# A Tryptophan in a Greasy Patch: Binding a Bacteroides HD Domain Protein

## The site and the starting binder

A tryptophan is the landmark of this site. It lies on a helical face of an HD domain-containing protein from Bacteroides, among leucine, isoleucine, valine and cysteine, with charged and polar residues close by. Everything said here about structure and binding is a computed prediction; no assay stands behind it.

Target sequence: MINKALEIACRVHAGQTDKGGHPYIWHPVRVALHCDSEEEKVVALLHDVVEDTPVTLEALKAEGFSMAVLDALKCLTKIKGEEYMDFIRRVAGNELAVKVKIQDLKDNMDVSRLGGKKHWKMDLYSEALRFLTDLHK

Starting binder, a 69-residue minibinder: SYEDLLELLRRLFKIKLELYREGKISEEEFKAAEEFVASQMREILKKMGKSDEEAKKIIEKTIREVLSQ

The two are predicted to dock like this:
Amino acid sequence: MINKALEIACRVHAGQTDKGGHPYIWHPVRVALHCDSEEEKVVALLHDVVEDTPVTLEALKAEGFSMAVLDALKCLTKIKGEEYMDFIRRVAGNELAVKVKIQDLKDNMDVSRLGGKKHWKMDLYSEALRFLTDLHK
Amino acid sequence: SYEDLLELLRRLFKIKLELYREGKISEEEFKAAEEFVASQMREILKKMGKSDEEAKKIIEKTIREVLSQ
Repeated sequence: MINKALEIACRVHAGQTDKGGHPYIWHPVRVALHCDSEEEKVVALLHDVVEDTPVTLEALKAEGFSMAVLDALKCLTKIKGEEYMDFIRRVAGNELAVKVKIQDLKDNMDVSRLGGKKHWKMDLYSEALRFLTDLHK
Repeated sequence: SYEDLLELLRRLFKIKLELYREGKISEEEFKAAEEFVASQMREILKKMGKSDEEAKKIIEKTIREVLSQ
């Protein structure tokens, strides 16, 4: 299933760029490279697909992804108007989602990629990272 | 394993080549994919204990093999 997830992510993010003008696809790939299990890598590759593209969880289910993967992706998709820490508490209810979100936050907080500048959400990301990291102790 | 990560990157480059041949991504995005795959492979190969020269040869072989398909 990793190969299918990688194919989907590459196709739906094709031509999409981040704020620095780089291909967006590098973010989910970097997150996946830091994940351990196959399911973690699959979730990492797909974690922004439902939020950022027309692809739905129903479409991903039809592709044959497991309910464990689909449940984690649902947790990782922020609901419109949801407060950020409420979203993080919802992620905390799913172990697979927690593991992926920790790596996602680390990638977003990588100041070497941000040109050494602090992201305005850095304090919020740090709070989320600390919260999720303390949970699996 | 590190080998699993190297295989993921090889497949990524193959997918990007396919998208490029289909006209779905620009030449600029395809060249960026080669650079990204090389940089990520370099990091993994360093963690595996490869020298800079060994890593360079492995990366070049991988890229060459994908381009020949």

The tryptophan is the target's W26. Near it lie the target's L6, C10, I25, V29 and L33, which favor nonpolar partners. Around them, the target's N3, E7, R11, R30 and K41 offer polar groups or charge, and a loop contributes A14, G15 and P23.

The binder meets this surface mostly with two helices. On helix 1, L12 touches the target's L6, W26 and V29, while I15 covers L6, E7 and C10. L5 and L9 both rest against the target's L33, and E22 forms a salt bridge with the target's R11. On helix 2, F36 lies against the target's W26, V29 and R30, and E29 hydrogen-bonds to the backbone of the target's G15. In each trial below, one or more swaps are made in the incumbent, the best design so far.

## The middle of helix 1

Trial 1 makes K16->R + A33->R. In the starting binder, K16 on helix 1 and A33 on helix 2 both pack against the target's W26. There is reason to expect that this pair of swaps makes binding to the target weaker, so the starting binder remains the incumbent. In the model, R33 still lies against W26, but R16 has only marginal contact with the target's P23, I25 and W26. The binder's L8 and R11 also lose their contact with the target's L6. A likely reason is bulk, since arginine is far larger than alanine, though the pair cannot be separated.

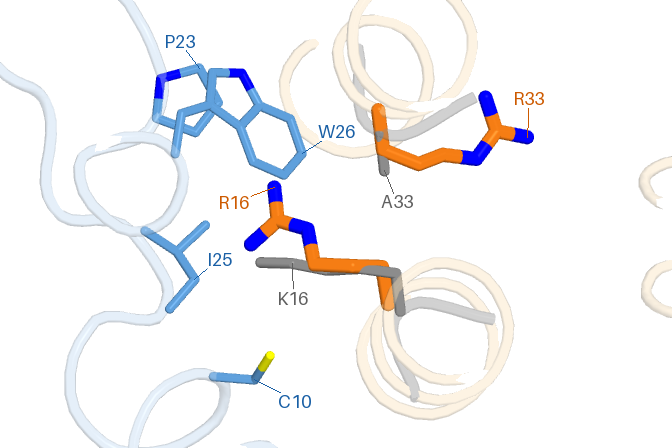
K16->R + A33->R beside the target's C10, P23, I25 and W26, with the old side chains gray, the new ones orange and the target's residues blue. Each close-up shows one of several predicted models, with close polar atoms joined by dashes; the description keeps to bonds found in a majority of the models.

Trial 2 makes L19->R. L19, further along helix 1, packs against the target's C10 and R11. When you put L19->R into the binder, predicted affinity for the target falls by a large margin, and the swap is dropped. The model no longer places the binder reliably, so no new contacts can be read from it. The likely problem is charge: the swap brings a positive side chain towards the target's own R11 and gives up a nonpolar one.

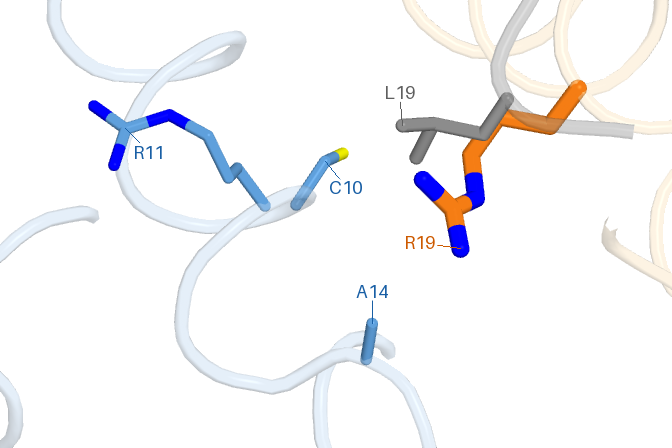
L19->R near the target's C10, R11 and A14.

Trial 3 makes L12->F. L12 sits mid-helix and touches the target's L6, W26 and V29. L12->F, compared with the incumbent, is predicted to enhance affinity for the target, and the design carrying it becomes the new incumbent. F12 now packs against the target's L6, C10, I25 and V29. Contact with W26 passes to the binder's A32, while K16 and A33 let go of it. The probable gain is the larger nonpolar surface of phenylalanine, which suits this greasy patch.

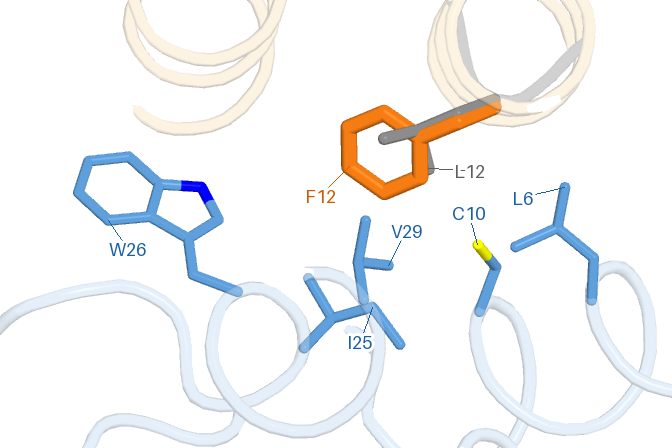
L12->F among the target's L6, C10, I25, W26 and V29.

## The margins of the interface

Trial 4 makes S51->T. S51 lies in a loop of the binder and has no steady contact with the target. The S51->T variant's affinity for the target is estimated to be close to that of the incumbent, which stays as it was. T51 makes no steady contact either. The binder's E29 loses its packing on the target's P23, apparently at little cost. A small swap between two hydroxyl-bearing residues away from the interface would be expected to matter little.

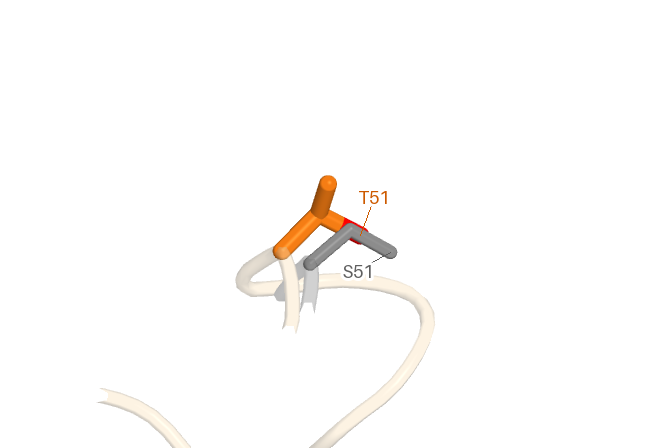
S51->T in the binder's loop, with no target residue close enough to be drawn.

Trial 5 makes E18->Q. E18, on helix 1, sits near the target's E7, where two negative charges face each other unfavorably. With E18->Q in place of the incumbent's residue, predicted binding persists about unchanged, and the swap is not kept. Q18 has no steady contact with the target. Neutral glutamine removes the clash of like charges, but that clash probably cost little to begin with.

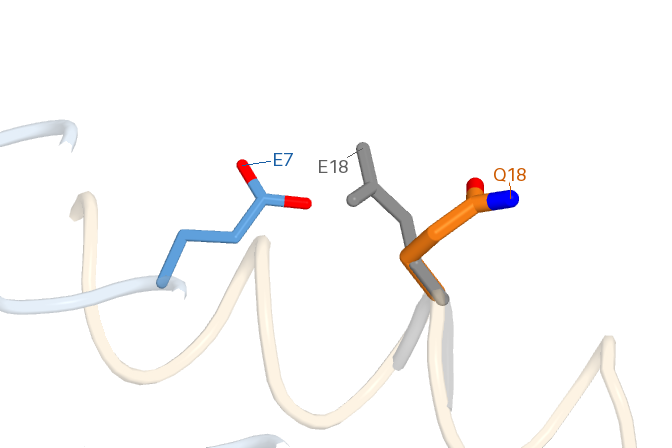
E18->Q near the target's E7.

Trial 6 makes S68->A. S68 is near the end of helix 3 and has no steady contact with the target. Predicted binding affinity following S68->A turns out about unchanged, and the incumbent stands. A68 makes no steady contact, and E29 again loses its packing on the target's P23. The swap removes a hydroxyl group from a place where the target does not appear to feel it.

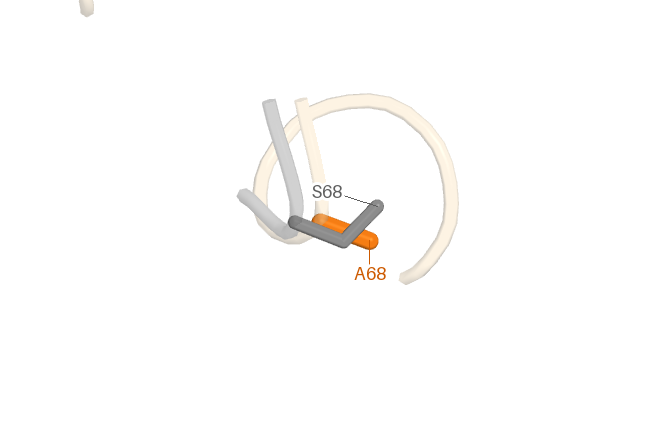
S68->A on helix 3, with no target residue close enough to be drawn.

## The polar contacts and the leucine patch

Trial 7 makes R11->N + E29->Q. The binder's R11 packs against the target's N3. E29, on helix 2, hydrogen-bonds to the backbone of the target's G15 and packs on P23. There is reason to expect that the pair makes binding to the target weaker, and neither swap is carried forward. N11 gains a hydrogen bond to N3 and still packs against it, and the binder's L8 reaches the target's I2. Q29, however, has no steady contact, the binder's I25 leaves the target's A14, and the binder's K24 comes near the like-charged R11 of the target. The lost contacts around the loop may outweigh the new ones, but this pair alone cannot show which swap is responsible.

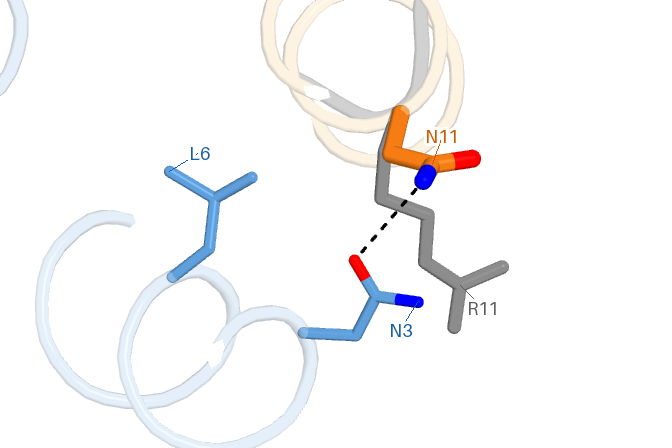
R11->N beside the target's N3 and L6.

Trial 8 makes L9->F. L9, on helix 1, packs against the target's L33. When you put L9->F into the binder, predicted affinity for the target falls steeply, and L9 stays. F9 touches both V29 and L33 of the target, and the binder's E18 gains a salt bridge with the target's R11. Against that, the binder's L5 and Q40 lose L33, and F36 loses R30. The larger ring probably crowds out its neighbors.

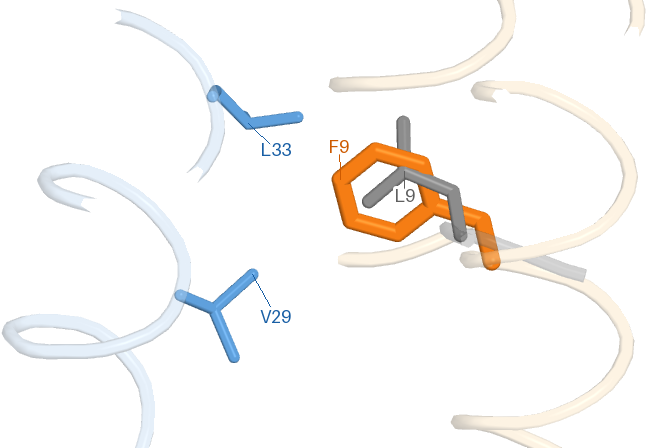
L9->F against the target's V29 and L33.

Trial 9 makes F12->H + E22->L. F12 packs against the target's L6, C10, I25 and V29, and E22 forms a salt bridge with the target's R11. F12->H + E22->L, compared with the incumbent, is predicted to reduce affinity for the target severely, so both old residues remain. The binder's placement is too uncertain for new contacts to be read. Histidine is more polar than phenylalanine and so a poorer match for a nonpolar patch, which may explain much of the loss, but the pair does not isolate it.

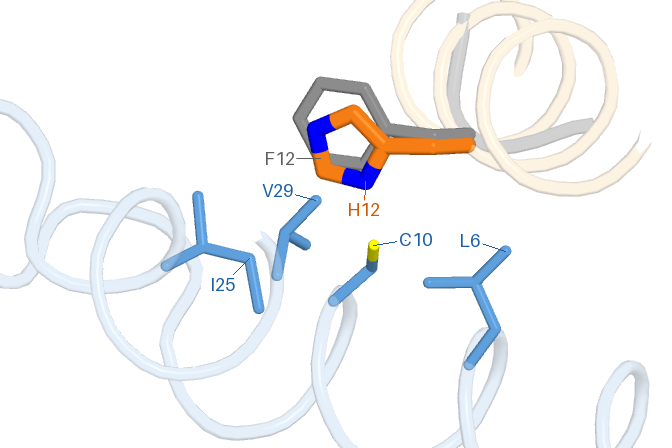
F12->H, laid onto the earlier design's pose, near the target's L6, C10, I25 and V29.

## Helix 2 and its neighbors

Trial 10 makes E29->F + F36->I. E29 holds the backbone of the target's G15 and packs on P23, while F36 covers W26, V29 and R30. The E29->F + F36->I variant's affinity for the target is estimated to be far lower than that of the incumbent, which is retained. The model gives no dependable placement. Phenylalanine cannot replace the hydrogen bond of E29, and isoleucine offers less surface than F36, so either swap could plausibly do harm.

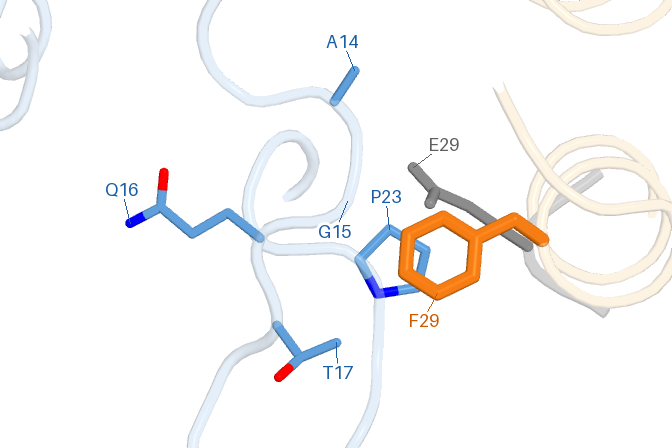
E29->F near the target's A14, G15, Q16, T17 and P23.

Trial 11 makes I15->V. I15, on helix 1, packs against the target's L6, E7 and C10. With I15->V, predicted binding persists about unchanged relative to the incumbent, and the swap is not adopted. V15 keeps all three contacts. Nearby, the binder's L8 gains K41 and K16 gains C10, while E29 loses P23 and A32 loses W26. Valine is only slightly smaller than isoleucine and equally nonpolar, which fits the small effect.

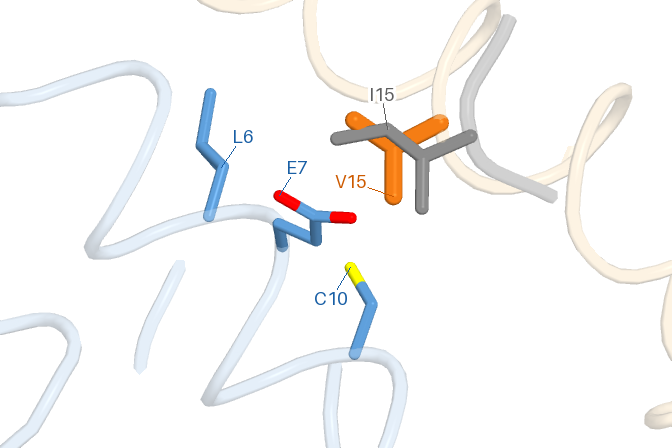
I15->V against the target's L6, E7 and C10.

Trial 12 makes I25->L + E29->I. The binder's I25, in the loop between the helices, packs on the target's A14, and E29 serves G15 and P23 as before. Predicted binding affinity following the pair turns out much lower, and the incumbent is unchanged. L25 has only slight contact with A14. I29 keeps P23 but loses the hydrogen bond to G15, and the binder's K24 again nears the target's R11. An isoleucine side chain cannot form that hydrogen bond, a likely part of the loss, though the share of each swap is unknown.

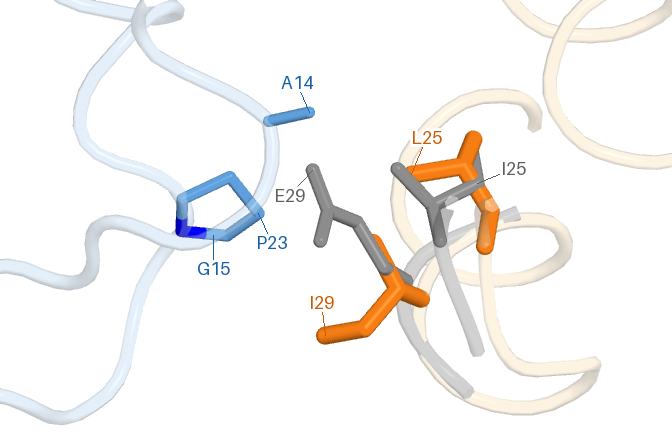
I25->L + E29->I near the target's A14, G15 and P23.

Trial 13 makes F36->I alone. F36 lies against the target's W26, V29 and R30. There is reason to expect that F36->I makes binding to the target much weaker, and F36 stays. No trustworthy placement remains to describe. Isoleucine is smaller and not aromatic, so it probably covers the tryptophan less well. This swap is enough for a large predicted loss by itself, which leaves the part played by E29->F in trial 10 open.

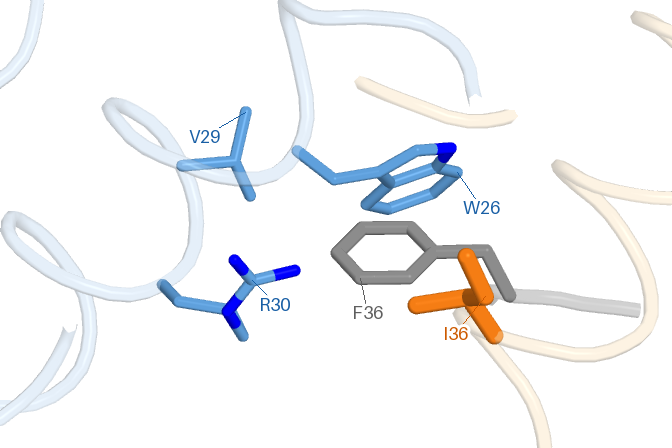
F36->I by the target's W26, V29 and R30.

## From the leucine and lysine edge back to the loop

Trial 14 makes L5->N + R11->N. L5, near the start of helix 1, packs against the target's L33, and the binder's R11 packs against the target's N3. When you put both swaps into the binder, predicted affinity for the target rises, and both are carried forward in a new incumbent. N5 still packs on L33 while hydrogen-bonding to its backbone and to the target's K41. N11 hydrogen-bonds to N3 and packs on it, and the binder's L8 adds I2. Asparagine's polar side chain plausibly suits these polar groups better than leucine or arginine does, but the credit cannot be divided.

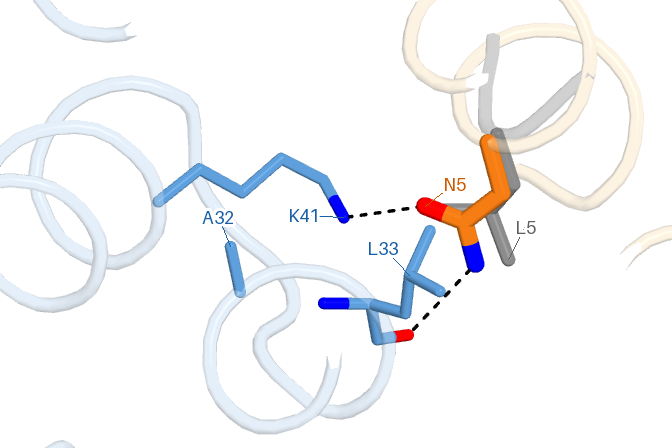
L5->N near the target's A32, L33 and K41.

Trial 15 makes E29->Q alone. In the new incumbent, E29 hydrogen-bonds to the backbone of the target's G15. E29->Q, compared with the incumbent, is predicted to reduce affinity for the target, and E29 stays. Q29 has no steady contact. Since glutamine can also hydrogen-bond, the loss probably reflects the missing negative charge, though the contacts do not prove it.

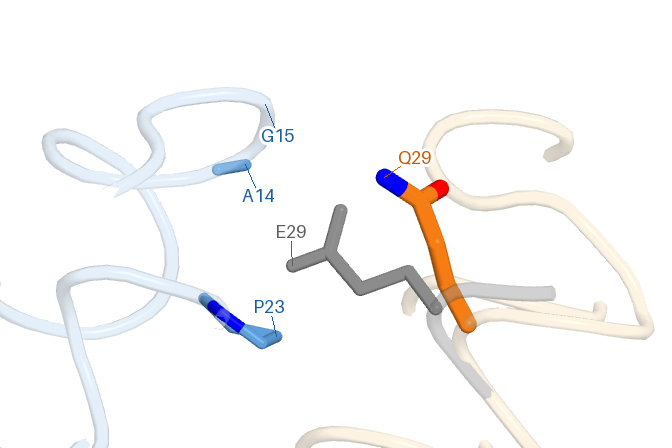
E29->Q near the target's A14, G15 and P23.

Trial 16 makes K14->A + Q40->E. K14 has no steady contact with the target, and Q40 packs against the target's L33. The K14->A + Q40->E variant's affinity for the target is estimated to be close to that of the incumbent, and neither swap is kept. A14 of the binder makes no steady contact, E40 still packs on L33, and the binder's E18 gains a salt bridge with the target's R11. Glutamate is close in size to glutamine, which may be why the packing survives.

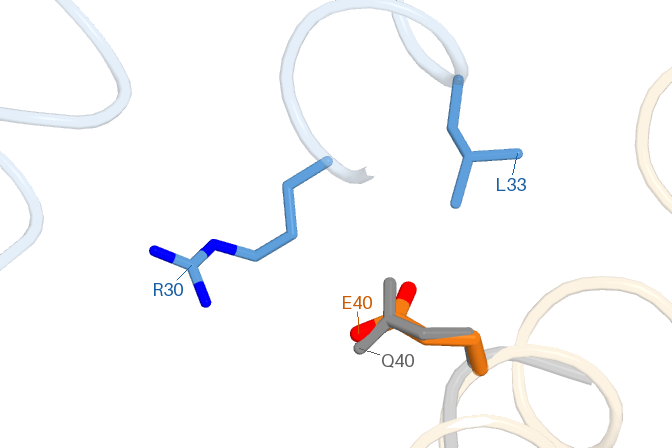
Q40->E near the target's R30 and L33.

Trial 17 makes E22->M. E22 forms a salt bridge with the target's R11. With E22->M, predicted binding persists about unchanged relative to the incumbent, which keeps its glutamate. M22 has no steady contact, L19 loses R11, and E18 moves out of range of the target's E7. Methionine carries no charge to pair with R11, so the salt bridge probably contributes little overall.

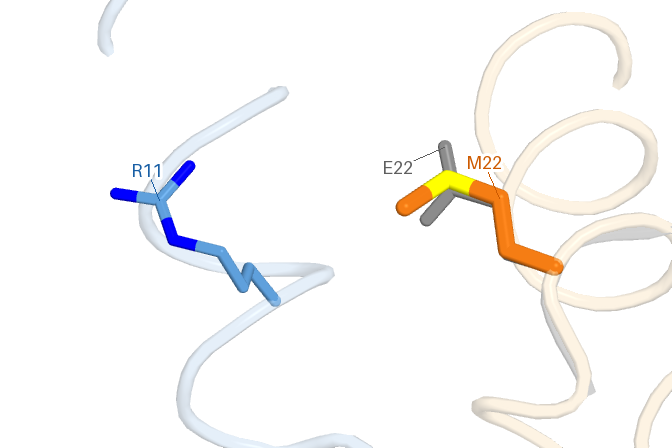
E22->M near the target's R11.

Trial 18 makes S26->T + E29->Q. S26, in the loop, has no steady contact with the target, and E29 holds the backbone of G15. Predicted binding affinity following the pair turns out lower, and neither swap is accepted. T26 and Q29 both lack steady contact. The loss of the G15 hydrogen bond is the likely cause, as E29->Q alone is also predicted to weaken binding.

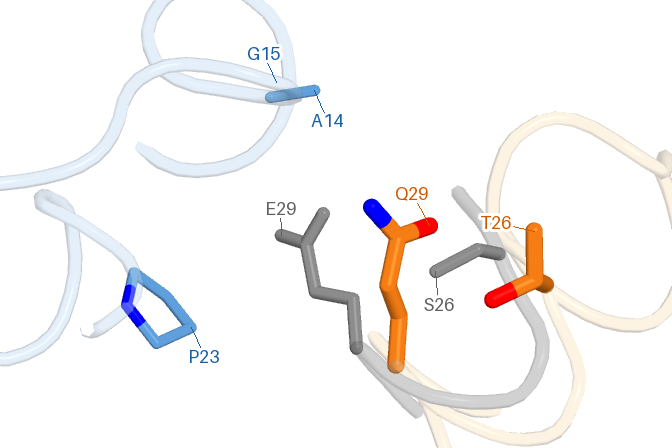
S26->T + E29->Q near the target's A14, G15 and P23.

Trial 19 makes L9->I + E29->Q. L9 packs on the target's L33, and E29 hydrogen-bonds to the backbone of G15. There is reason to expect that the pair makes binding to the target weaker, and the incumbent holds. I9 has only faint contact with V29 and L33, the binder's L8 gains L33, and Q29 has no steady contact. The missing G15 hydrogen bond again offers a likely reason, while the effect of L9->I remains unresolved.

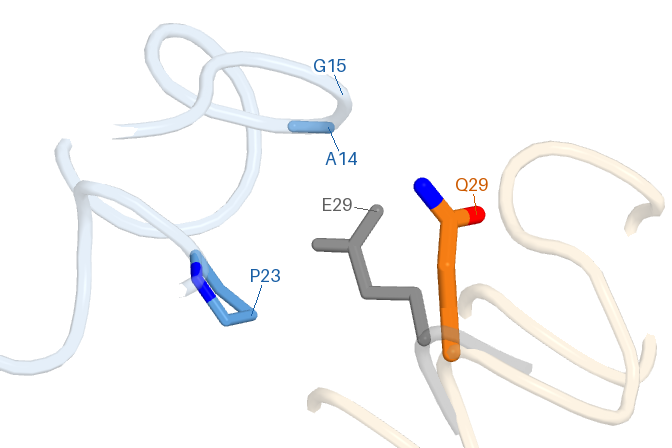
E29->Q near the target's A14, G15 and P23.

## The finished interface

The best design is the one from trial 14, which carries L12->F, L5->N and R11->N. It is predicted to bind far more strongly than the starting binder, and its modelled interface is confident.

Final binder: SYEDNLELLRNFFKIKLELYREGKISEEEFKAAEEFVASQMREILKKMGKSDEEAKKIIEKTIREVLSQ

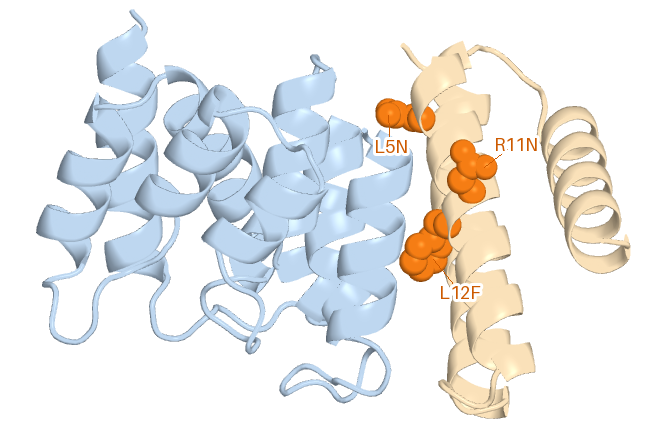
The whole final complex, with the target pale blue, the binder pale orange and the side chains that differ from the start as orange spheres.

## What this target wants from a binder

The predictions favor a broad nonpolar core with well-placed polar contacts around it. At position 12, they favor phenylalanine over leucine against the target's L6, C10, I25 and V29; histidine there came only with a second swap, in a design predicted to be much weaker. Position 36 needs its phenylalanine against W26, V29 and R30, since isoleucine alone is predicted to be very costly. Position 15 needs a branched nonpolar side chain, and isoleucine and valine serve about equally well.

Size and charge set limits nearby. Position 9 favors leucine against L33, and phenylalanine is best avoided. Position 19 favors leucine beside C10 and R11, and arginine is best avoided.

At the polar contacts, position 29 favors glutamate for the backbone of G15. Glutamine is predicted to weaken binding there, and the designs with phenylalanine or isoleucine fare much worse, though always with a second swap. Asparagines at 5 and 11 are favored as a pair, reaching L33 and K41 from one and N3 from the other; their separate worth is unknown.

Other positions look tolerant. Swapping the charged residue at 18 or 22 for a neutral one changes little in the predictions, so a salt bridge to R11 seems optional. Changes at 51 and 68, away from the target, also matter little. Effort is better spent on the nonpolar core and the hydrogen bond to G15.